The target was a Sel1 repeat-containing protein from Oxalobacteraceae, possibly a single domain of it. The site spread over several helices and neighbouring loops, with a hydrophobic patch flanked by acidic and basic side chains.

Target sequence: MNLTIRYSLLLAAAGACLGMYLSTTGSSGERLSVKAGPAPVSSPSPRSRELISPFAPGTAYQENSFATAPPPSTAVYARNGRQVDLGGLTAQEYIAKWNSLARSGDKDAAYNVYQAAAVCASNDEPAPAYNSAAELDRFLDQRKKLLALCEGVNPAQLQERLSFLALAARAGKVEAQIDYFMEGPYGHDTDLAKNADDPVVQQWKTEAVAELKSAAGQGEPFALALLAQVYDAGELLPRDAKLSLAYKVAEADARNSALSEDQLRRNAGTHMSDADFAGALQTGRQIASACCKKNHLSPQE

The starting binder was a 71-residue minibinder, two helices joined by a loop: MDLEEFLEELEDLLNEMEDKVEFYEKVLEYKPGNLKMEQKEKEKFIKKIEKIIEKIEKLVEKYERDLKKRS

Every structure and binding outcome here came from computational prediction, not measurement.

## Round 1: V27T/K36E

The binder's Val27, in the first helix, lay against target Phe222. Its Lys36, early in the second helix, touched target Phe139 and formed a salt bridge with Glu125. The pair of swaps was predicted to improve binding and became the running best. Thr27 kept the Phe222 contact, while Glu36 paired with target Arg143 and rested on Pro128 and Phe139. That arrangement may have outweighed repulsion from Glu125, though neither swap was tested alone.

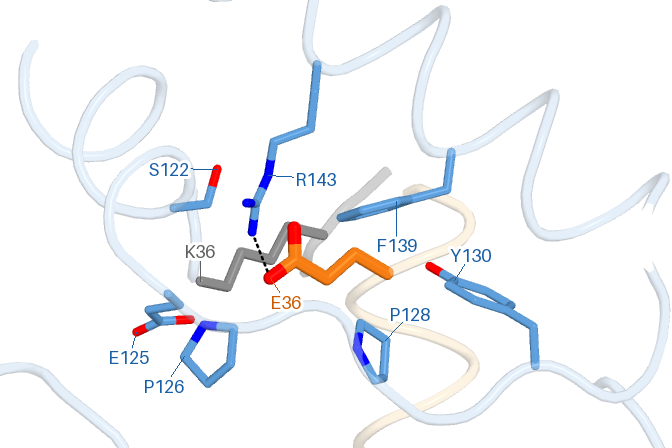
K36E near target Glu125, Phe139 and Arg143, with the old side chain gray, the new one orange and target residues blue. Only one of the repeated predictions is pictured each time, with dashes for its possible hydrogen bonds; the discussion ignores those that don't recur across predictions.

## Round 2: K20N/N34M

Binder Lys20 had a hydrogen bond to target Gln229 and a salt bridge to Asp232, and Asn34 in the binder's loop leaned on target Tyr77. These swaps were predicted to impair binding severely. Asn20 held no stable contact, Met34 only grazed target Gly81, and binder Asp19 lost its own bond to Gln229. Asparagine, short and neutral, probably could not support that polar network.

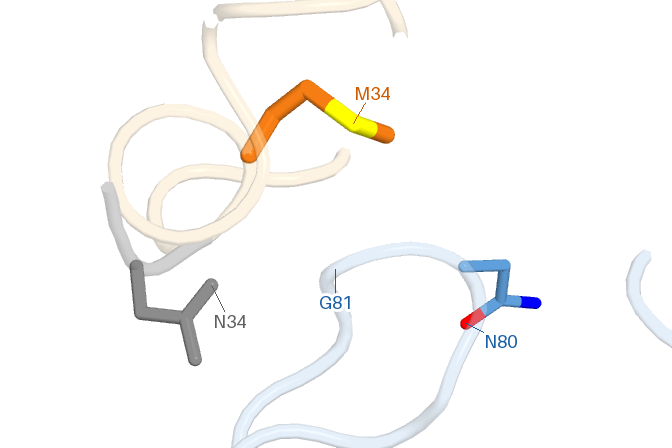
N34M beside target Asn80 and Gly81, with the old binder laid onto the new pose.

## Round 3: D12N/N34S

The binder's Asp12 touched target Gly269 and hydrogen-bonded to Thr270, while its Asn34 met target Tyr77. Predicted binding was about the same, so the running best stood. Asn12 kept the bonds to Thr270's backbone and side chain, and Ser34 still reached Tyr77. Position 12 apparently did not need its charge.

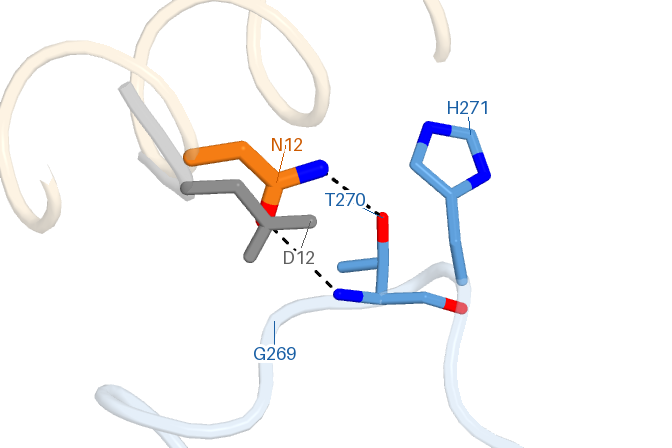
D12N with target Gly269, Thr270 and His271.

## Round 4: N34Y/E36Q

This round replaced the binder residues that sat on target Tyr77 and paired with target Arg143. The prediction was impaired binding. Tyr34 merely brushed target Gly81, Gln36 moved to Tyr77, and the second helix lost its contacts with target Tyr130. Neutral glutamine could not keep the salt bridge, and bulk at position 34 may have added to the cost.

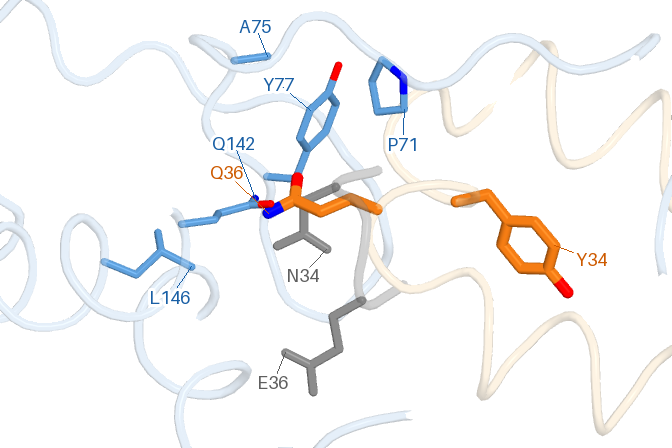
E36Q and N34Y near target Tyr77, Gln142 and Leu146, with the old binder laid onto the new pose.

## Round 5: E9K/L14P

In the binder's first helix, Glu9 hydrogen-bonded to target His271 and Leu14 nestled against target Ala13. Together the swaps were predicted to impair binding. Lys9 touched His271 without the bond, and Pro14 scarcely reached target Met20. Proline lacks a backbone hydrogen-bond donor, so it may also have strained the helix.

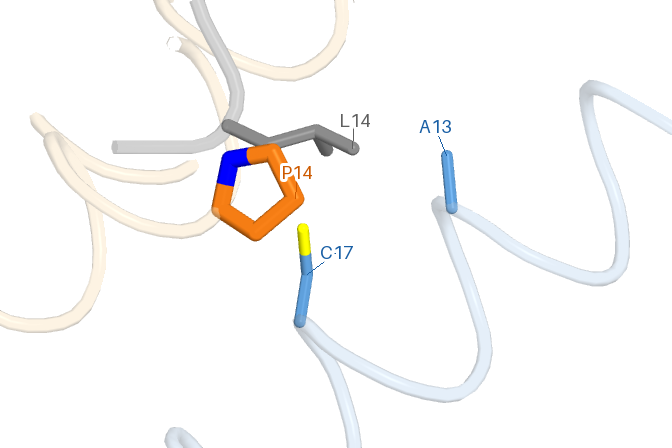
L14P beside target Ala13 and Cys17.

## Round 6: T27N/K42Y

Binder Thr27 rested on target Phe222, whereas binder Lys42 only skimmed target Asn131. Binding was predicted to be greatly impaired. The variant could not be placed reliably on the target, leaving no contacts to interpret. One guess is that the aromatic ring suited valine and threonine, both branched and methyl-bearing, better than asparagine.

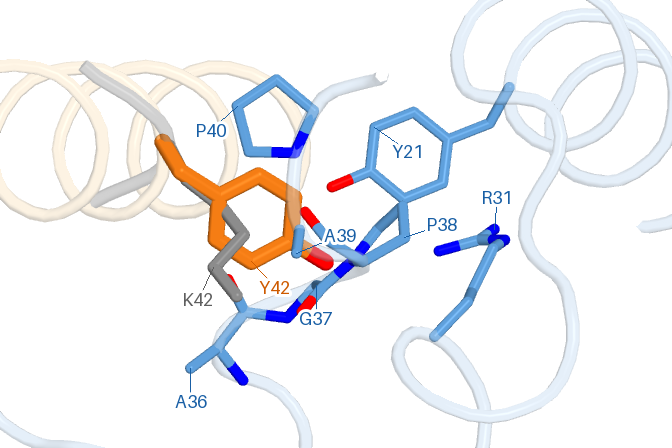
K42Y near target Tyr21, Arg31 and Pro38, with the variant laid onto the earlier design's pose.

## Round 7: E18G/K20T

The binder's Glu18 had no lasting partner, while its Lys20 engaged target Gln229 and Asp232. This combination was predicted to impair binding. Gly18 grazed target Cys17, Thr20 lost both interactions, and binder Asp19 again let go of Gln229. The echo of round 2 pointed to a need for lysine's reach and charge, although glycine can also loosen a helix.

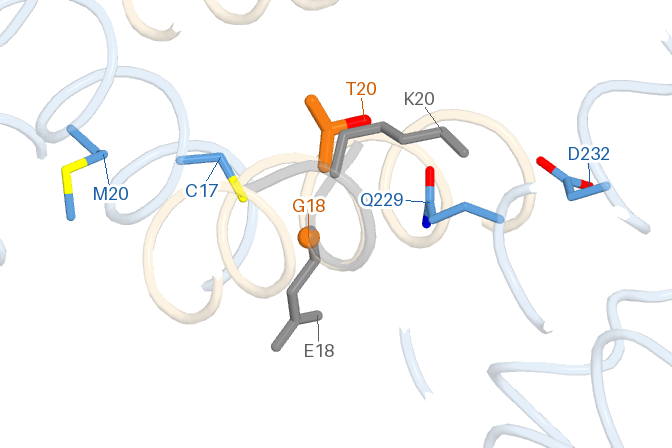
E18G and K20T with target Cys17, Met20, Gln229 and Asp232.

## Round 8: K31Y/L35E

Lys31 in the binder's loop touched target Gly81 and Met182, and binder Leu35 lay against target Tyr130, Glu135 and Phe139. Predicted binding improved, and both swaps joined the running best. Tyr31 fitted among target Asn80, Gly81, Arg82, Ile178, Met182 and Phe222, with a hydrogen bond to Asp179. Glu35 formed a salt bridge with target Arg138, despite nearby Glu135. A ring with a polar tip plausibly suited the mixed pocket, but either swap could have driven the gain.

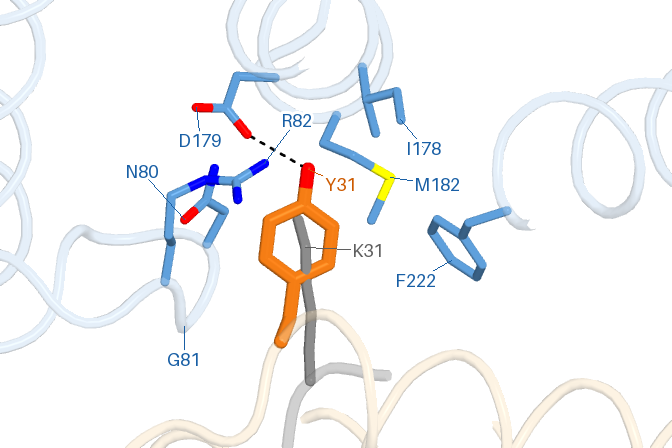
K31Y among target Arg82, Ile178, Asp179, Met182 and Phe222.

## Round 9: E8A/V21I

Binder Glu8 leaned on target Thr270, and binder Val21 had no regular contact. The swaps left predicted binding essentially unchanged and were not kept. Ala8 still met Thr270 and Ile21 stayed unengaged, suggesting that the acid at position 8 was dispensable.

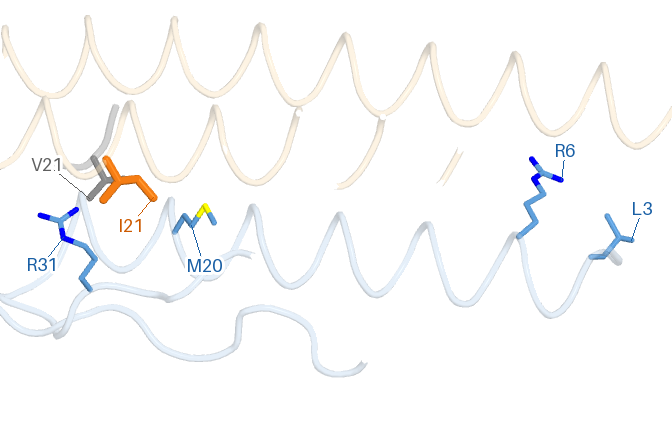
V21I with target Leu3, Arg6, Met20 and Arg31.

## Round 10: V21I/F45L

Neither Val21 nor Phe45 of the binder consistently touched the target. No real change in binding was predicted, and the running best stayed. The replacements made no stable contacts either. The binder's loop gained hydrogen bonds to target Tyr77 and Gly81 while its Tyr31 lost some packing, perhaps an even trade.

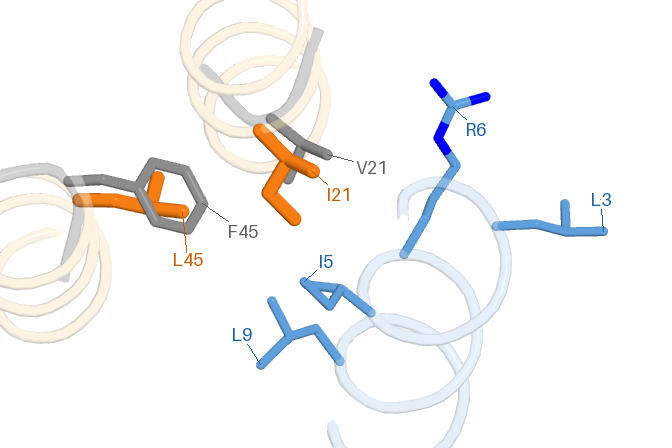
V21I and F45L with target Leu3, Ile5, Arg6 and Leu9.

## Round 11: L3T/I49V

The binder's Leu3 and Ile49, one on each helix, lacked firm target partners. Predicted binding held level, so neither swap was adopted. Thr3 brushed the target's own Leu3 and Val49 met target Tyr21, peripheral contacts that seemed to add little.

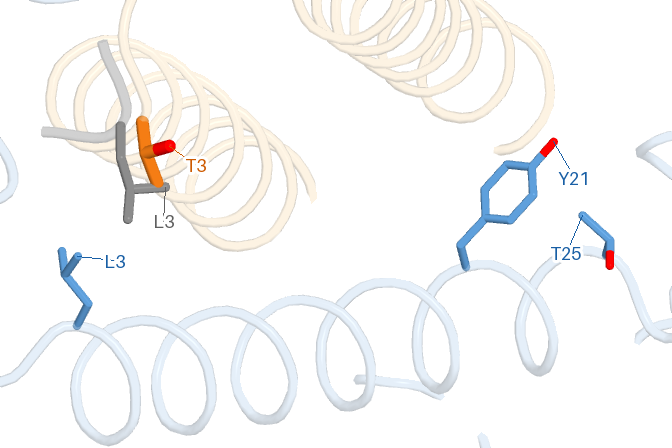
L3T near target Leu3, Tyr21 and Thr25.

## Round 12: E8A/M37F

Binder Glu8 and Met37 rested on target Thr270 and Tyr77, respectively. The pair was predicted neither to improve nor to impair binding, and was dropped. Ala8 kept its contact, while Phe37 moved onto target Asn80 and Gly81, apparently exchanging one patch of loop for a comparable one.

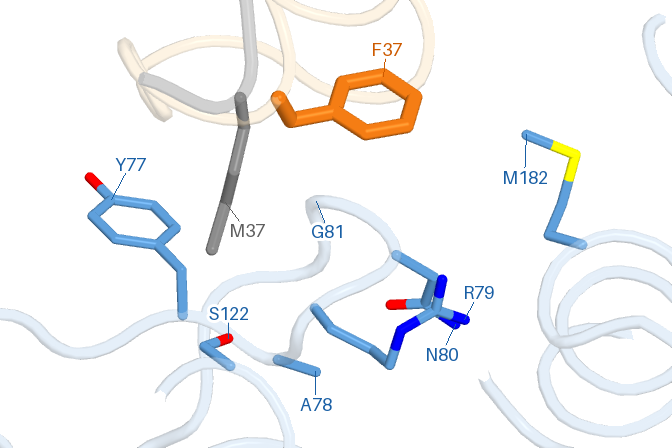
M37F near target Tyr77, Asn80 and Gly81.

## Round 13: K44E/E64K

On the binder's second helix, Lys44 just reached target Asp189 and Glu64 had no settled partner. Reversing both charges was predicted to impair binding. Neither new residue engaged the target, but the pose shifted and binder Lys40 lost its salt bridge to target Glu125. Repulsion between Glu44 and Asp189 was a possible cause.

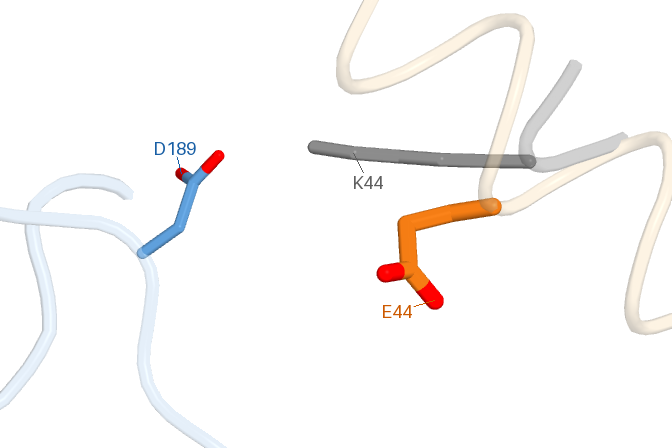
K44E and target Asp189.

## Round 14: P32H/E36L

Pro32 in the binder's loop grazed target Gly81, and binder Glu36 held target Pro128, Phe139 and Arg143. Here the swaps impaired predicted binding. His32 only skimmed target Ala67, and Leu36 made glancing contacts with target Tyr77, Ala78 and Phe139. As in round 4, the missing Arg143 salt bridge was a likely factor, though removing proline may also have relaxed the loop.

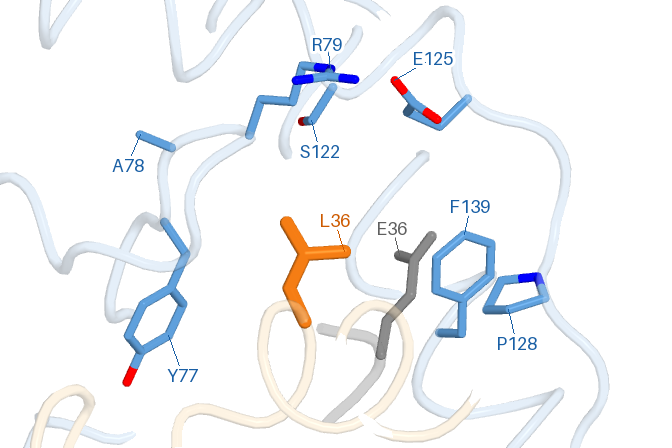
E36L near target Tyr77, Ala78, Pro128 and Phe139.

## Round 15: M37F/F45L

The binder's Met37 sat on target Tyr77, with its Phe45 outside the stable interface. Binding was predicted to stay much the same, leaving the running best in place. Phe37 again found target Asn80 and Gly81. New contacts from the binder's loop may have offset Tyr31 slipping off target Ile178 and Phe222.

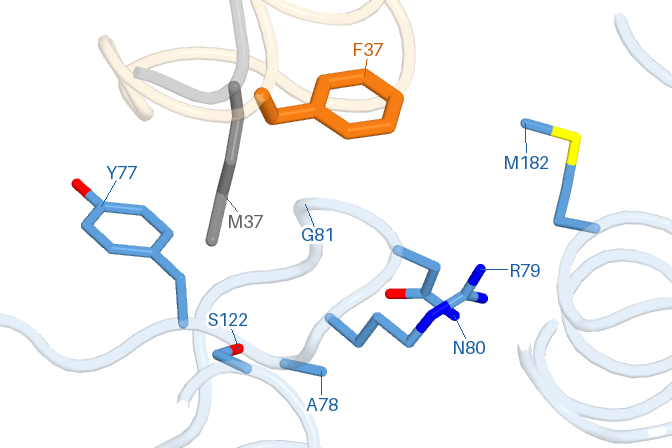
M37F with target Tyr77, Asn80, Gly81 and Met182.

## Round 16: K44L/L67A

Binder Lys44 lightly touched target Asp189, and binder Leu67 had no persistent contact. These swaps made little difference to predicted binding and were not retained. Neither replacement engaged the target. Lysine thus seemed expendable at position 44, hinting that round 13 suffered from one of the charges it introduced.

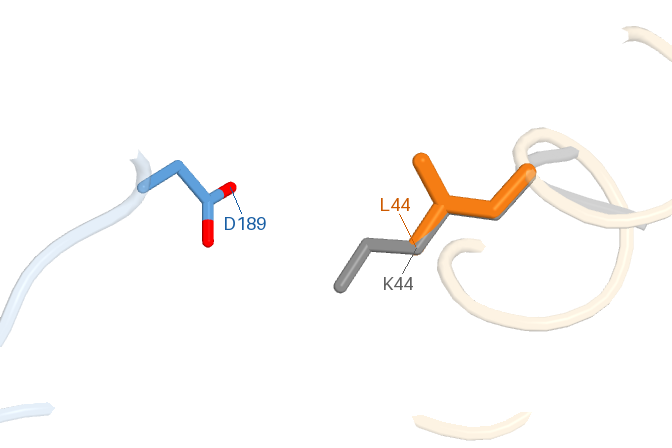
K44L and target Asp189.

## Round 17: K26F/Y63T

The binder's Lys26 lay on target Phe222 and formed a salt bridge with Glu251, while its Tyr63 had no fixed partner. The swaps were predicted to impair binding sharply. In a different pose, Phe26 contacted target Pro221, Phe222, Ala225, Glu251 and Arg255. Broader packing probably could not replace the charge pair, although an effect of Y63T on the fold could not be excluded.

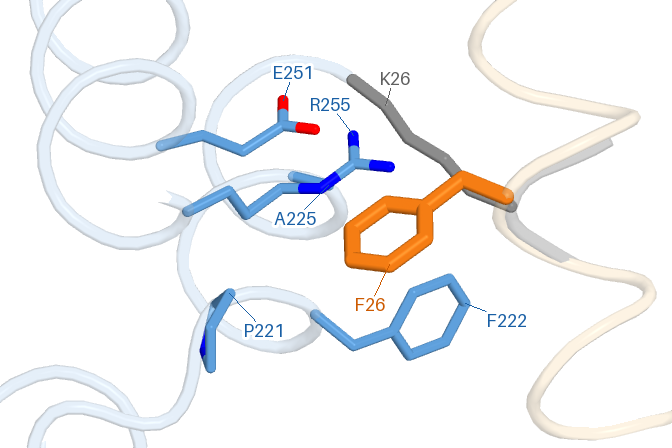
K26F among target Pro221, Phe222, Ala225, Glu251 and Arg255.

## What the predictions favored

The best design came from round 8, carried V27T/K31Y/L35E/K36E, and was predicted to bind far better than the start: MDLEEFLEELEDLLNEMEDKVEFYEKTLEYYPGNEEMEQKEKEKFIKKIEKIIEKIEKLVEKYERDLKKRS

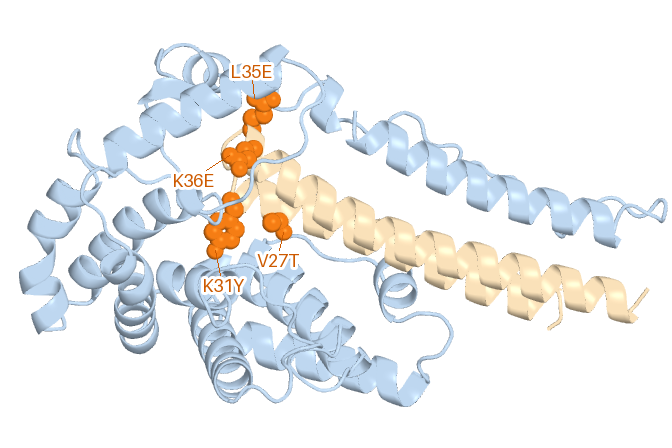
The final complex, with the target pale blue, the binder pale orange and side chains that differ from the start as orange spheres.

In this confidently modelled interface, the binder's aromatic Phe23, Tyr30 and Tyr31 gathered around target Phe222, with the tyrosines hydrogen-bonding to target Arg82 and Asp179. Around that core, the predictions favored complementary charges. Binder Lys20, Lys26 and Lys40 paired with target Asp232, Glu251 and Glu125, and binder Asp19, Glu35 and Glu36 with target Lys248, Arg138 and Arg143.

Elsewhere on the binder, they favored a hydrogen-bonding Asp or Asn at 12, a small branched residue at 27 and a small polar one at 34. Positions 3, 8, 21, 37, 45, 49 and 67 tolerated the swaps tried.

Because swaps came in pairs, individual blame remained an inference. Still, the predictions argued against removing the charges at 20, 26 or 36, placing asparagine at 27 or bulk at 34, putting proline or glycine within the first helix, and reversing the charges at 44 and 64 together.